# Nanobody design against a Massilia host attachment protein

The target is a host attachment protein from Massilia, or possibly one domain of it.

Target sequence: MREKRMQTTWVIAADSSRARIFELEQDTSHLLEIEDMVNPEGRQTEREIEANQQHDVEMFSKQLGHYIDKACVEHRFDALTVIAPPKFLGLIRENLSDQSRRAVQEEIPKDIAWFEGHQIEEYLKARPH

Starting nanobody: QVQLVESGGGLVQTGDSLRLSCAASGRTSSINAMGWFRQAPGKERELVAAIDWSDGDKYYADFAKGRFTISRDNAKNMLYLRMSSLKPEDTAVYYCAARAELPDSYTGIILQYWGQGTQVTVSS

The predicted pose of the binder on its target:
């Protein structure tokens, strides 16, 4: 009997207003979207920005971190790829548990969470390693 | 604030080509990405193509690959979409969009700005 190690990789594509979570199908590199989290406060126009908007984005990053940490404890993934603009990427990292942080295999400092899932998939396939 | 003004839409025939333009003004130094969306009547707005402003990487929806070309002129803050082999299914309002990082944001807030749109109608 041939044994093949199964590794479940999640890809997180996020920015201050939206976080998309995908499961990467290892054989095909196809992304299956499993969550689409929206931060309504992060969608405000420049004119509507208040002193608390930074706090709202911090809370959103904590919400995302909590979701990931819970999924980690529940063994829903073995590895993470995280895609976000540089400042938000750092905020995500700060809000992960040590266990979740150890699962991060790659961080990609790009603003692509606004793309369709297929476009994120094509981006990942086309990158050099 | 970033302001976006589209131009170049119109009525064309199946198989024709058309070039859309988008002029960006205001606080353009913080632009991270720009792109084109379209919305046909009764349908949701969908991404057509995008350019990452830092490295010029381009992204296309499946329906646009091979027919549409996104490009930019950095010096003029212009975004373009050249559409060829147009089909009636391409009939929509086309919107320019820009994504810009709010200056002085320590959390990396990204704002998305929209133009007013330009109508493209492709007759059979």
């Amino acid at each position: 009997m041939r044994e093949k190690r199964m590794q479940t990789t999640w890809v997180i594509a996020a920015d201050s207003s939206r976080a998309r979570i995908f499961e990467l199908e290892q054989d095909t590199s196809h992304l299956l979207e499993i969550e689409d989290m929206v931060n309504p406060e992060g969608r405000q126009t420049e004119r509507e920005i208040e002193a608390n908007q930074q706090h709202d984005v911090e809370m959103f990053s904590k919400q995302l971190g909590h979701y990931i940490d819970k999924a980690c404890v529940e063994h829903r993934f073995d590895a993470l790829t995280v895609i976000a603009p540089p400042k938000f990427l750092g905020l995500i990292r700060e809000n992960l548990s040590d266990q979740s942080r150890r699962a991060v295999q790659e961080e990609i400092p790009k603003d692509i969470a606004w793309f369709e899932g297929h476009q994120i998939e094509e981006y990942l396939k086309a990158r050099p390693h | 604030q970033v302001q976006l003004v589209e131009s170049g839409g119109g009525l064309v025939q199946t198989g024709d080509s058309l070039r859309l333009s988008c002029a960006a003004s205001g606080r353009t130094s913080s632009i991270n990405a720009m792109g084109w969306f379209r919305q046909a009547p009764g349908k949701e707005r969908e991404l057509v193509a995008a350019i990452d402003w830092s490295d010029g990487d381009k992204y296309y929806a499946d329906f646009a690959k091979g027919r549409f070309t996104i490009s930019r002129d950095n010096a003029k803050n212009m975004l373009y979409l050249r559409m060829s082999s147009l089909k009636p299914e391409d009939t929509a309002v086309y919107y320019c969009a820009a994504r810009a990082e709010l200056p002085d944001s320590y959390t990396g807030i990204i704002l998305q700005y929209w133009g007013q749109g330009t109508q493209v109608t492709v007759s059979s």

The site has a helical face bearing Ile49, Gln53, Gln54, Lys87 and Leu91. Target loops add charged Asp15, Lys110 and Asp111 and aromatic Trp114 and Phe115. Numbering runs sequentially along each chain, with no antibody scheme, and all replacements are in the binder. The complexes are modeled and the binding outcomes predicted from them; neither is measured.

## 1. p.Asn32Lys + p.Gly108Asp + p.Leu111Arg

This variant is predicted to leave binding about unchanged. In CDR3, Asp108 gains packing against target Pro85 and Lys87 and a hydrogen bond to the latter's backbone, while Arg111 gives up leucine's packing against target Glu46 and Ile49. CDR1 Lys32 finds no lasting partner. Gains and losses may cancel, and the starting design stays.

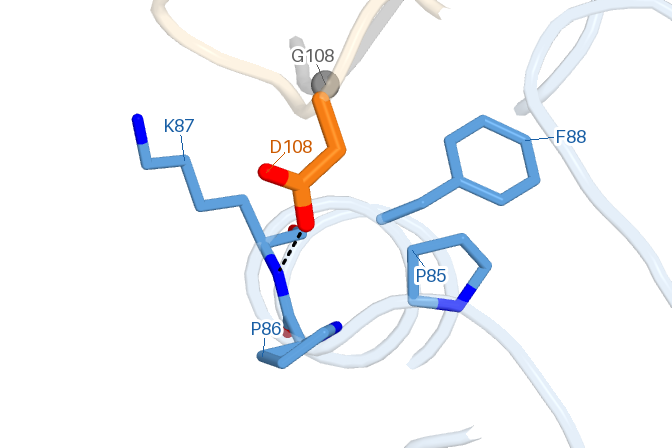
The p.Gly108Asp replacement, old residue in gray and new in orange, with target Pro85, Lys87 and Phe88 in blue. In every panel, a dashed line is a polar contact in that particular model; the discussion ignores those that don't recur across predictions.

## 2. p.Ser105Asn + p.Ile110Leu + p.Leu111Tyr

These CDR3 replacements are predicted to weaken binding greatly and are dropped. Beforehand, Ser105 hydrogen-bonds to target Gln54, Ile110 meets target Ser16 and Pro85, and Leu111 lies against target Glu46 and Ile49. The variant cannot be placed reliably, so its contacts offer no explanation.

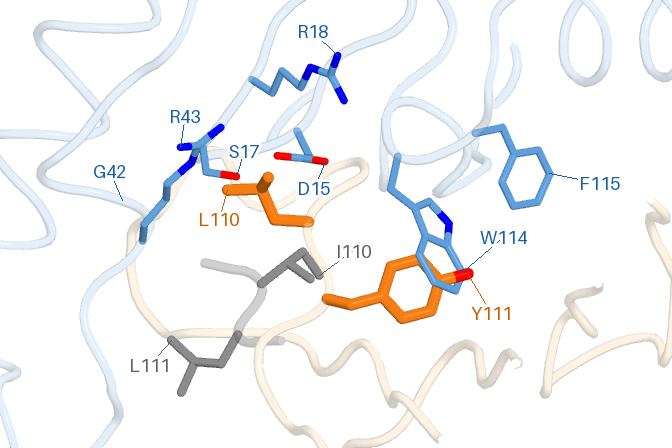
The p.Ile110Leu + p.Leu111Tyr replacements laid onto the earlier pose, with target Asp15, Ser17 and Trp114.

## 3. p.Arg99Asp + p.Tyr106Arg

The pair is predicted to impair binding severely and is set aside. In the starting CDR3, Arg99 forms salt bridges with target Asp15 and Asp111, and Tyr106 hydrogen-bonds to target Glu58. An acid at 99 would plausibly repel those aspartates, though no dependable complex emerges to show it.

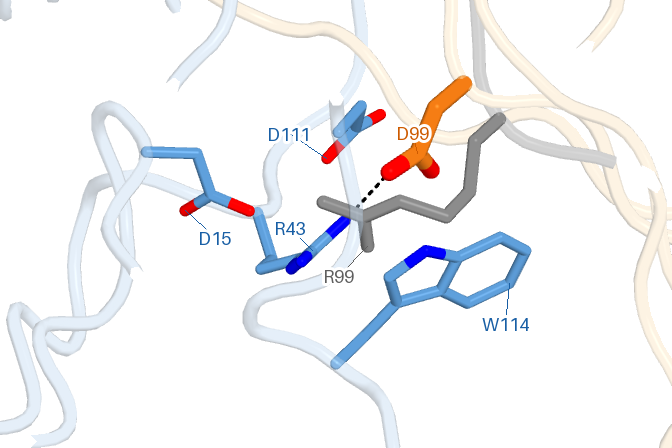
The p.Arg99Asp replacement with target Asp15, Asp111 and Trp114.

## 4. p.Ala33Met + p.Tyr106Thr + p.Ile109Gly

This combination is predicted to strengthen binding and becomes the best design so far. In CDR1, Met33 keeps alanine's contact with target Trp114 and also reaches Phe115. In CDR3, Thr106 loses tyrosine's hold on target Gln54 and Glu58, and Gly109 sheds isoleucine's helix packing. Flexible methionine suits aromatic surfaces and may outweigh these losses, but its effect is not isolated.

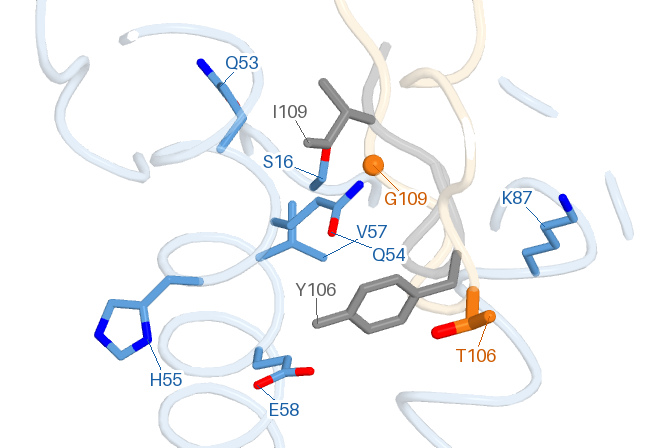
The p.Tyr106Thr + p.Ile109Gly replacements with target Gln53, Gln54, Val57 and Glu58.

## 5. p.Pro103Lys + p.Thr107Val

Predicted binding stays about level, so neither CDR3 replacement is kept. Lys103 loses proline's contact with target Glu50, despite the complementary charge. Valine, shaped much like threonine, preserves packing against target Val57, Glu58 and Leu91 and adds Gln54.

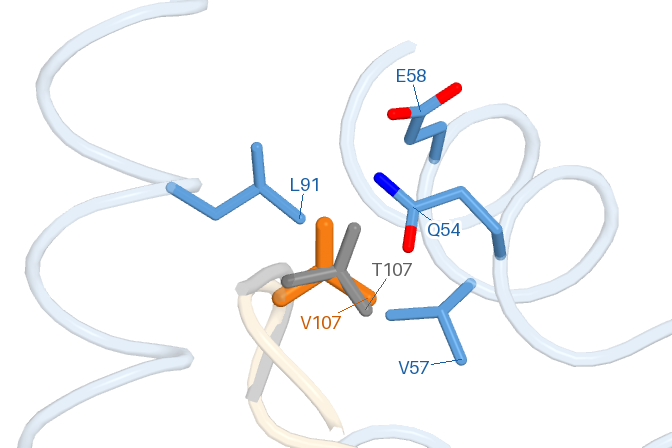
The p.Thr107Val replacement with target Gln54, Val57, Glu58 and Leu91.

## 6. p.Arg99Lys + p.Pro103Val

Together these are predicted to weaken binding and are discarded. Lys99 retains arginine's salt bridges and its contact with target Trp114, while Val103 only grazes target Glu50. Elsewhere, binder Met33 loses target Phe115. Arginine's flat, charged end may fit better than lysine's amine, although either replacement could be responsible.

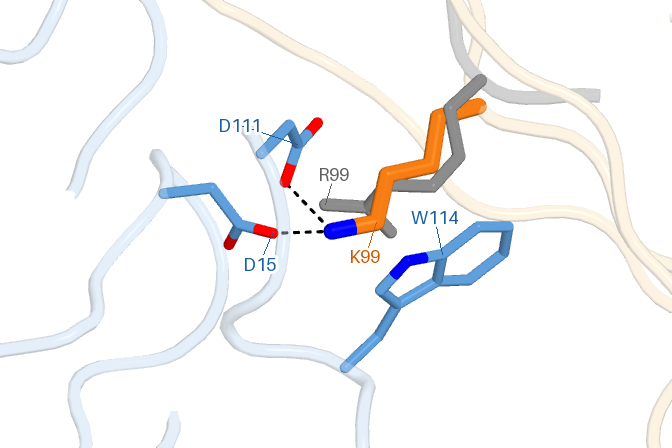
The p.Arg99Lys replacement with target Asp15, Asp111 and Trp114.

## 7. p.Tyr59Ile + p.Arg99Tyr + p.Thr107Asp

This variant is predicted to impair binding greatly and goes no further. It removes the CDR2 ring resting against target Ile112, Phe115 and Tyr123, neutralizes position 99, and puts an acid where Thr107 meets target Glu58 and Leu91. Each could hurt, but no reliable arrangement is available to distinguish them.

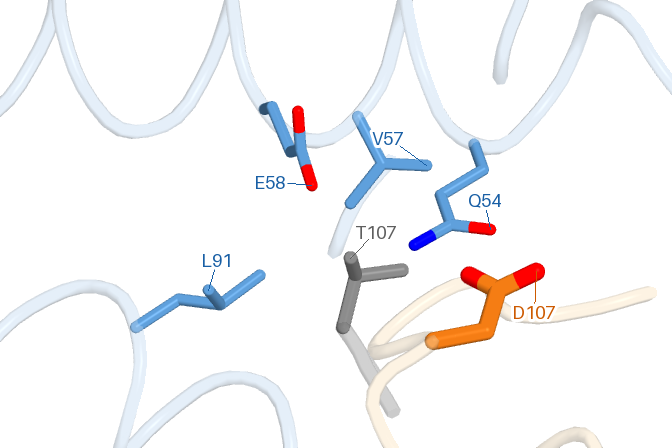
The p.Thr107Asp replacement with target Val57, Glu58 and Leu91.

## 8. p.Tyr59Gly + p.Ile110Leu

These replacements are predicted to weaken binding, leaving variant 4 in place. Gly59 forfeits all of tyrosine's packing. Leu110 keeps the backbone hydrogen bond to target Ser16 and adds contact with target Pro85 and Asp111, making the missing ring the likelier cause.

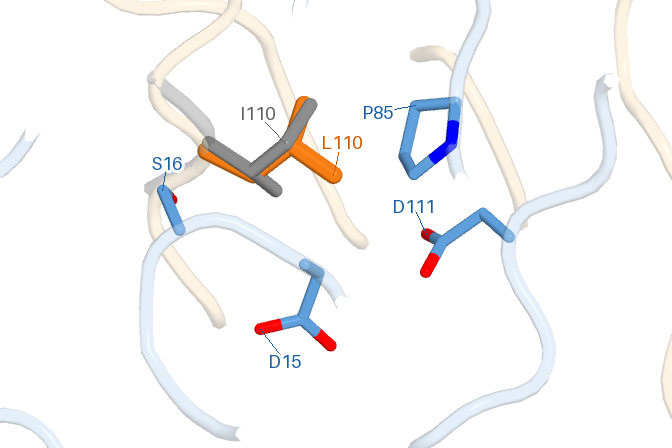
The p.Ile110Leu replacement with target Ser16, Pro85 and Asp111.

## 9. p.Asp52Glu + p.Asp55Asn

Little change in binding is predicted, and this CDR2 pair is not adopted. Glu52 maintains a salt bridge to target Lys110, whereas neutral Asn55 loses one. Binder Asp57 also pairs with that lysine, so the remaining acids may suffice.

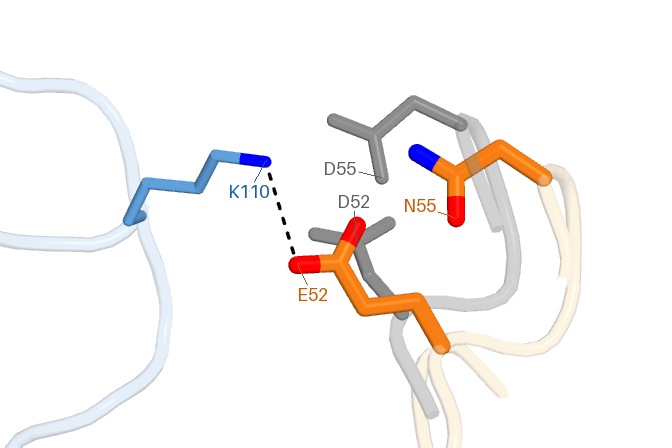
The p.Asp52Glu + p.Asp55Asn replacements with target Lys110.

## 10. p.Pro103Leu + p.Ile110Pro

The variant is predicted to impair binding and is dropped. Pro110 touches target Asp15 but loses the backbone hydrogen bond to target Ser16. Leu103 leaves target Glu50, and binder Glu101 loses its salt bridge to target Lys87. Proline lacks an amide hydrogen and restricts the backbone, so it may disturb CDR3 here.

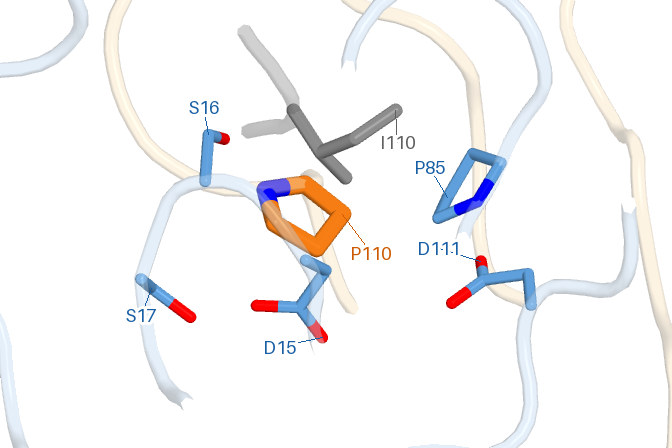
The p.Ile110Pro replacement with target Asp15, Ser16 and Pro85.

## 11. p.Asp104Pro + p.Gln112Met

This CDR3 pair is predicted to improve binding and is carried forward. Met112 settles against target Trp114, which glutamine only brushes, plausibly giving the ring a better nonpolar partner. Position 104 has no lasting target contact before or after, though proline could help by stiffening the loop.

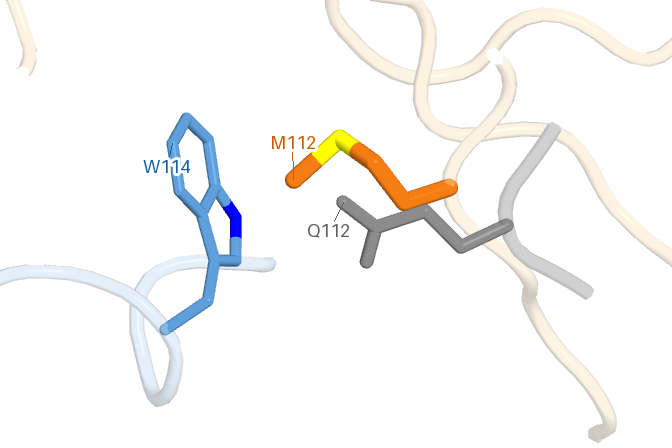
The p.Gln112Met replacement with target Trp114.

## 12. p.Asn32Thr + p.Trp53Leu + p.Pro103Asp

Added to variant 11, these are predicted to strengthen binding and are kept. Thr32 only skims target Asp111, CDR2 position 53 still lacks a steady partner, and Asp103 trades a glancing contact with target Glu50 for similar ones with Gln53 and Lys87. Binder Tyr59 gains a hydrogen bond to target Lys110, but the replaced residues' own contacts do not explain the result.

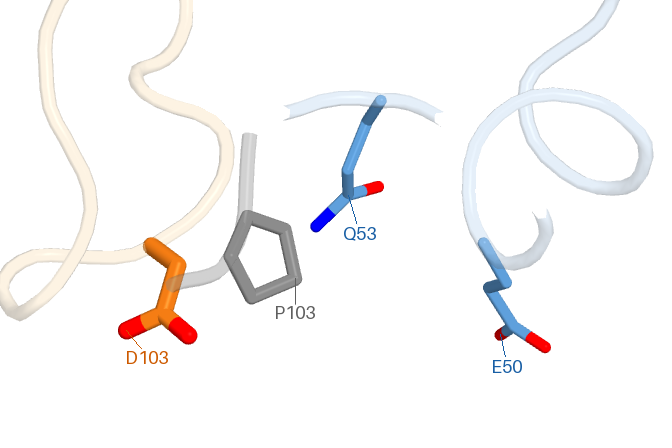
The p.Pro103Asp replacement with target Glu50 and Gln53.

## 13. p.Tyr59Gly + p.Arg99Val + p.Met112Trp

The combination is predicted to weaken binding sharply and is discarded. It removes the Tyr59 ring and Arg99 charge, and adds bulk where Met112 meets target Trp114. Several anchors probably fail together, though the modeled complex is too uncertain to confirm this.

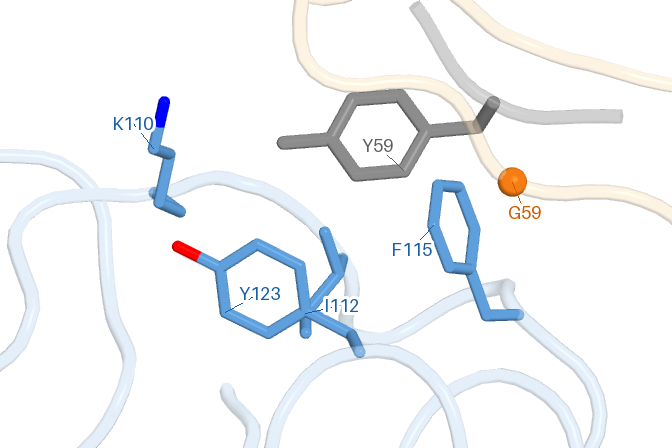
The p.Tyr59Gly replacement with target Lys110, Phe115 and Tyr123.

## 14. p.Arg99Lys + p.Leu102Tyr + p.Asp103Leu

These CDR3 replacements are predicted to impair binding and are not retained. Lys99 again keeps the salt bridges, Tyr102 exchanges target Ile49 for Val57, and Leu103 makes a backbone hydrogen bond to target Gln53. Binder Leu47 loses target Trp114, and Tyr59 its hydrogen bond. The echo of variant 6 suggests that charge alone is insufficient at 99, although lysine is never tested by itself.

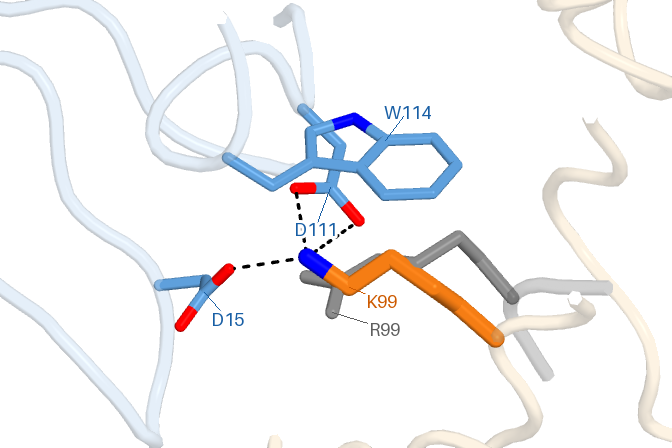
The p.Arg99Lys replacement beside target Asp15, Asp111 and Trp114.

## 15. p.Tyr59Glu + p.Gly108Glu

This pair is predicted to weaken binding greatly and is dropped. Glu59 still touches target Phe115 but loses Tyr123 and the hydrogen bond to Lys110. Glu108 presses against target Leu91, where glycine makes only light contact. Both put charge against nonpolar groups, which is probably costly; the tolerated Asp108 in variant 1 argues against excluding every acid there.

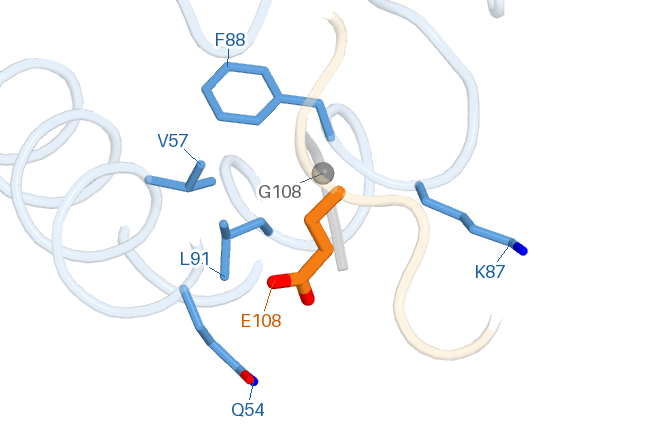
The p.Gly108Glu replacement with target Val57, Lys87, Phe88 and Leu91.

## The resulting design and what the target wants

Variant 12 is the best overall. Its accumulated replacements, p.Asn32Thr + p.Ala33Met + p.Trp53Leu + p.Pro103Asp + p.Asp104Pro + p.Tyr106Thr + p.Ile109Gly + p.Gln112Met, are predicted to strengthen binding greatly over the start, with a confidently modeled interface.

Final sequence: QVQLVESGGGLVQTGDSLRLSCAASGRTSSITMMGWFRQAPGKERELVAAIDLSDGDKYYADFAKGRFTISRDNAKNMLYLRMSSLKPEDTAVYYCAARAELDPSTTGGILMYWGQGTQVTVSS

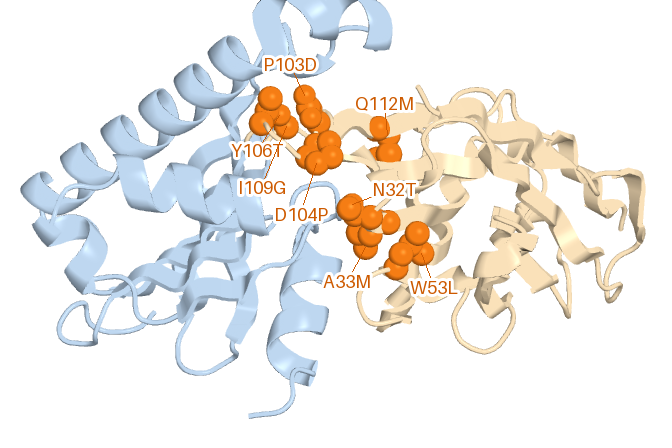
The final complex, target pale blue and binder pale orange, with side chains that differ from the start as orange spheres.

The predictions favor nonpolar cover for target Trp114 and Phe115, supplied by binder Met33, Ala50 and Met112 with framework Phe37 and Leu47. They favor arginine at 99 against target Asp15 and Asp111, and tyrosine at 59 against target Phe115 and Tyr123. CDR2 acids suit target Lys110, though Asp55 appears dispensable. CDR3 fares best with Ile110's backbone bonded to target Ser16 and Glu101 paired with target Lys87, while large side chains at 106 and 109 seem unnecessary.

Because replacements come in groups, single-position preferences remain inferences. With that limit, the predictions argue against replacing binder Arg99, even with lysine, removing the ring at 59, or putting proline at 110.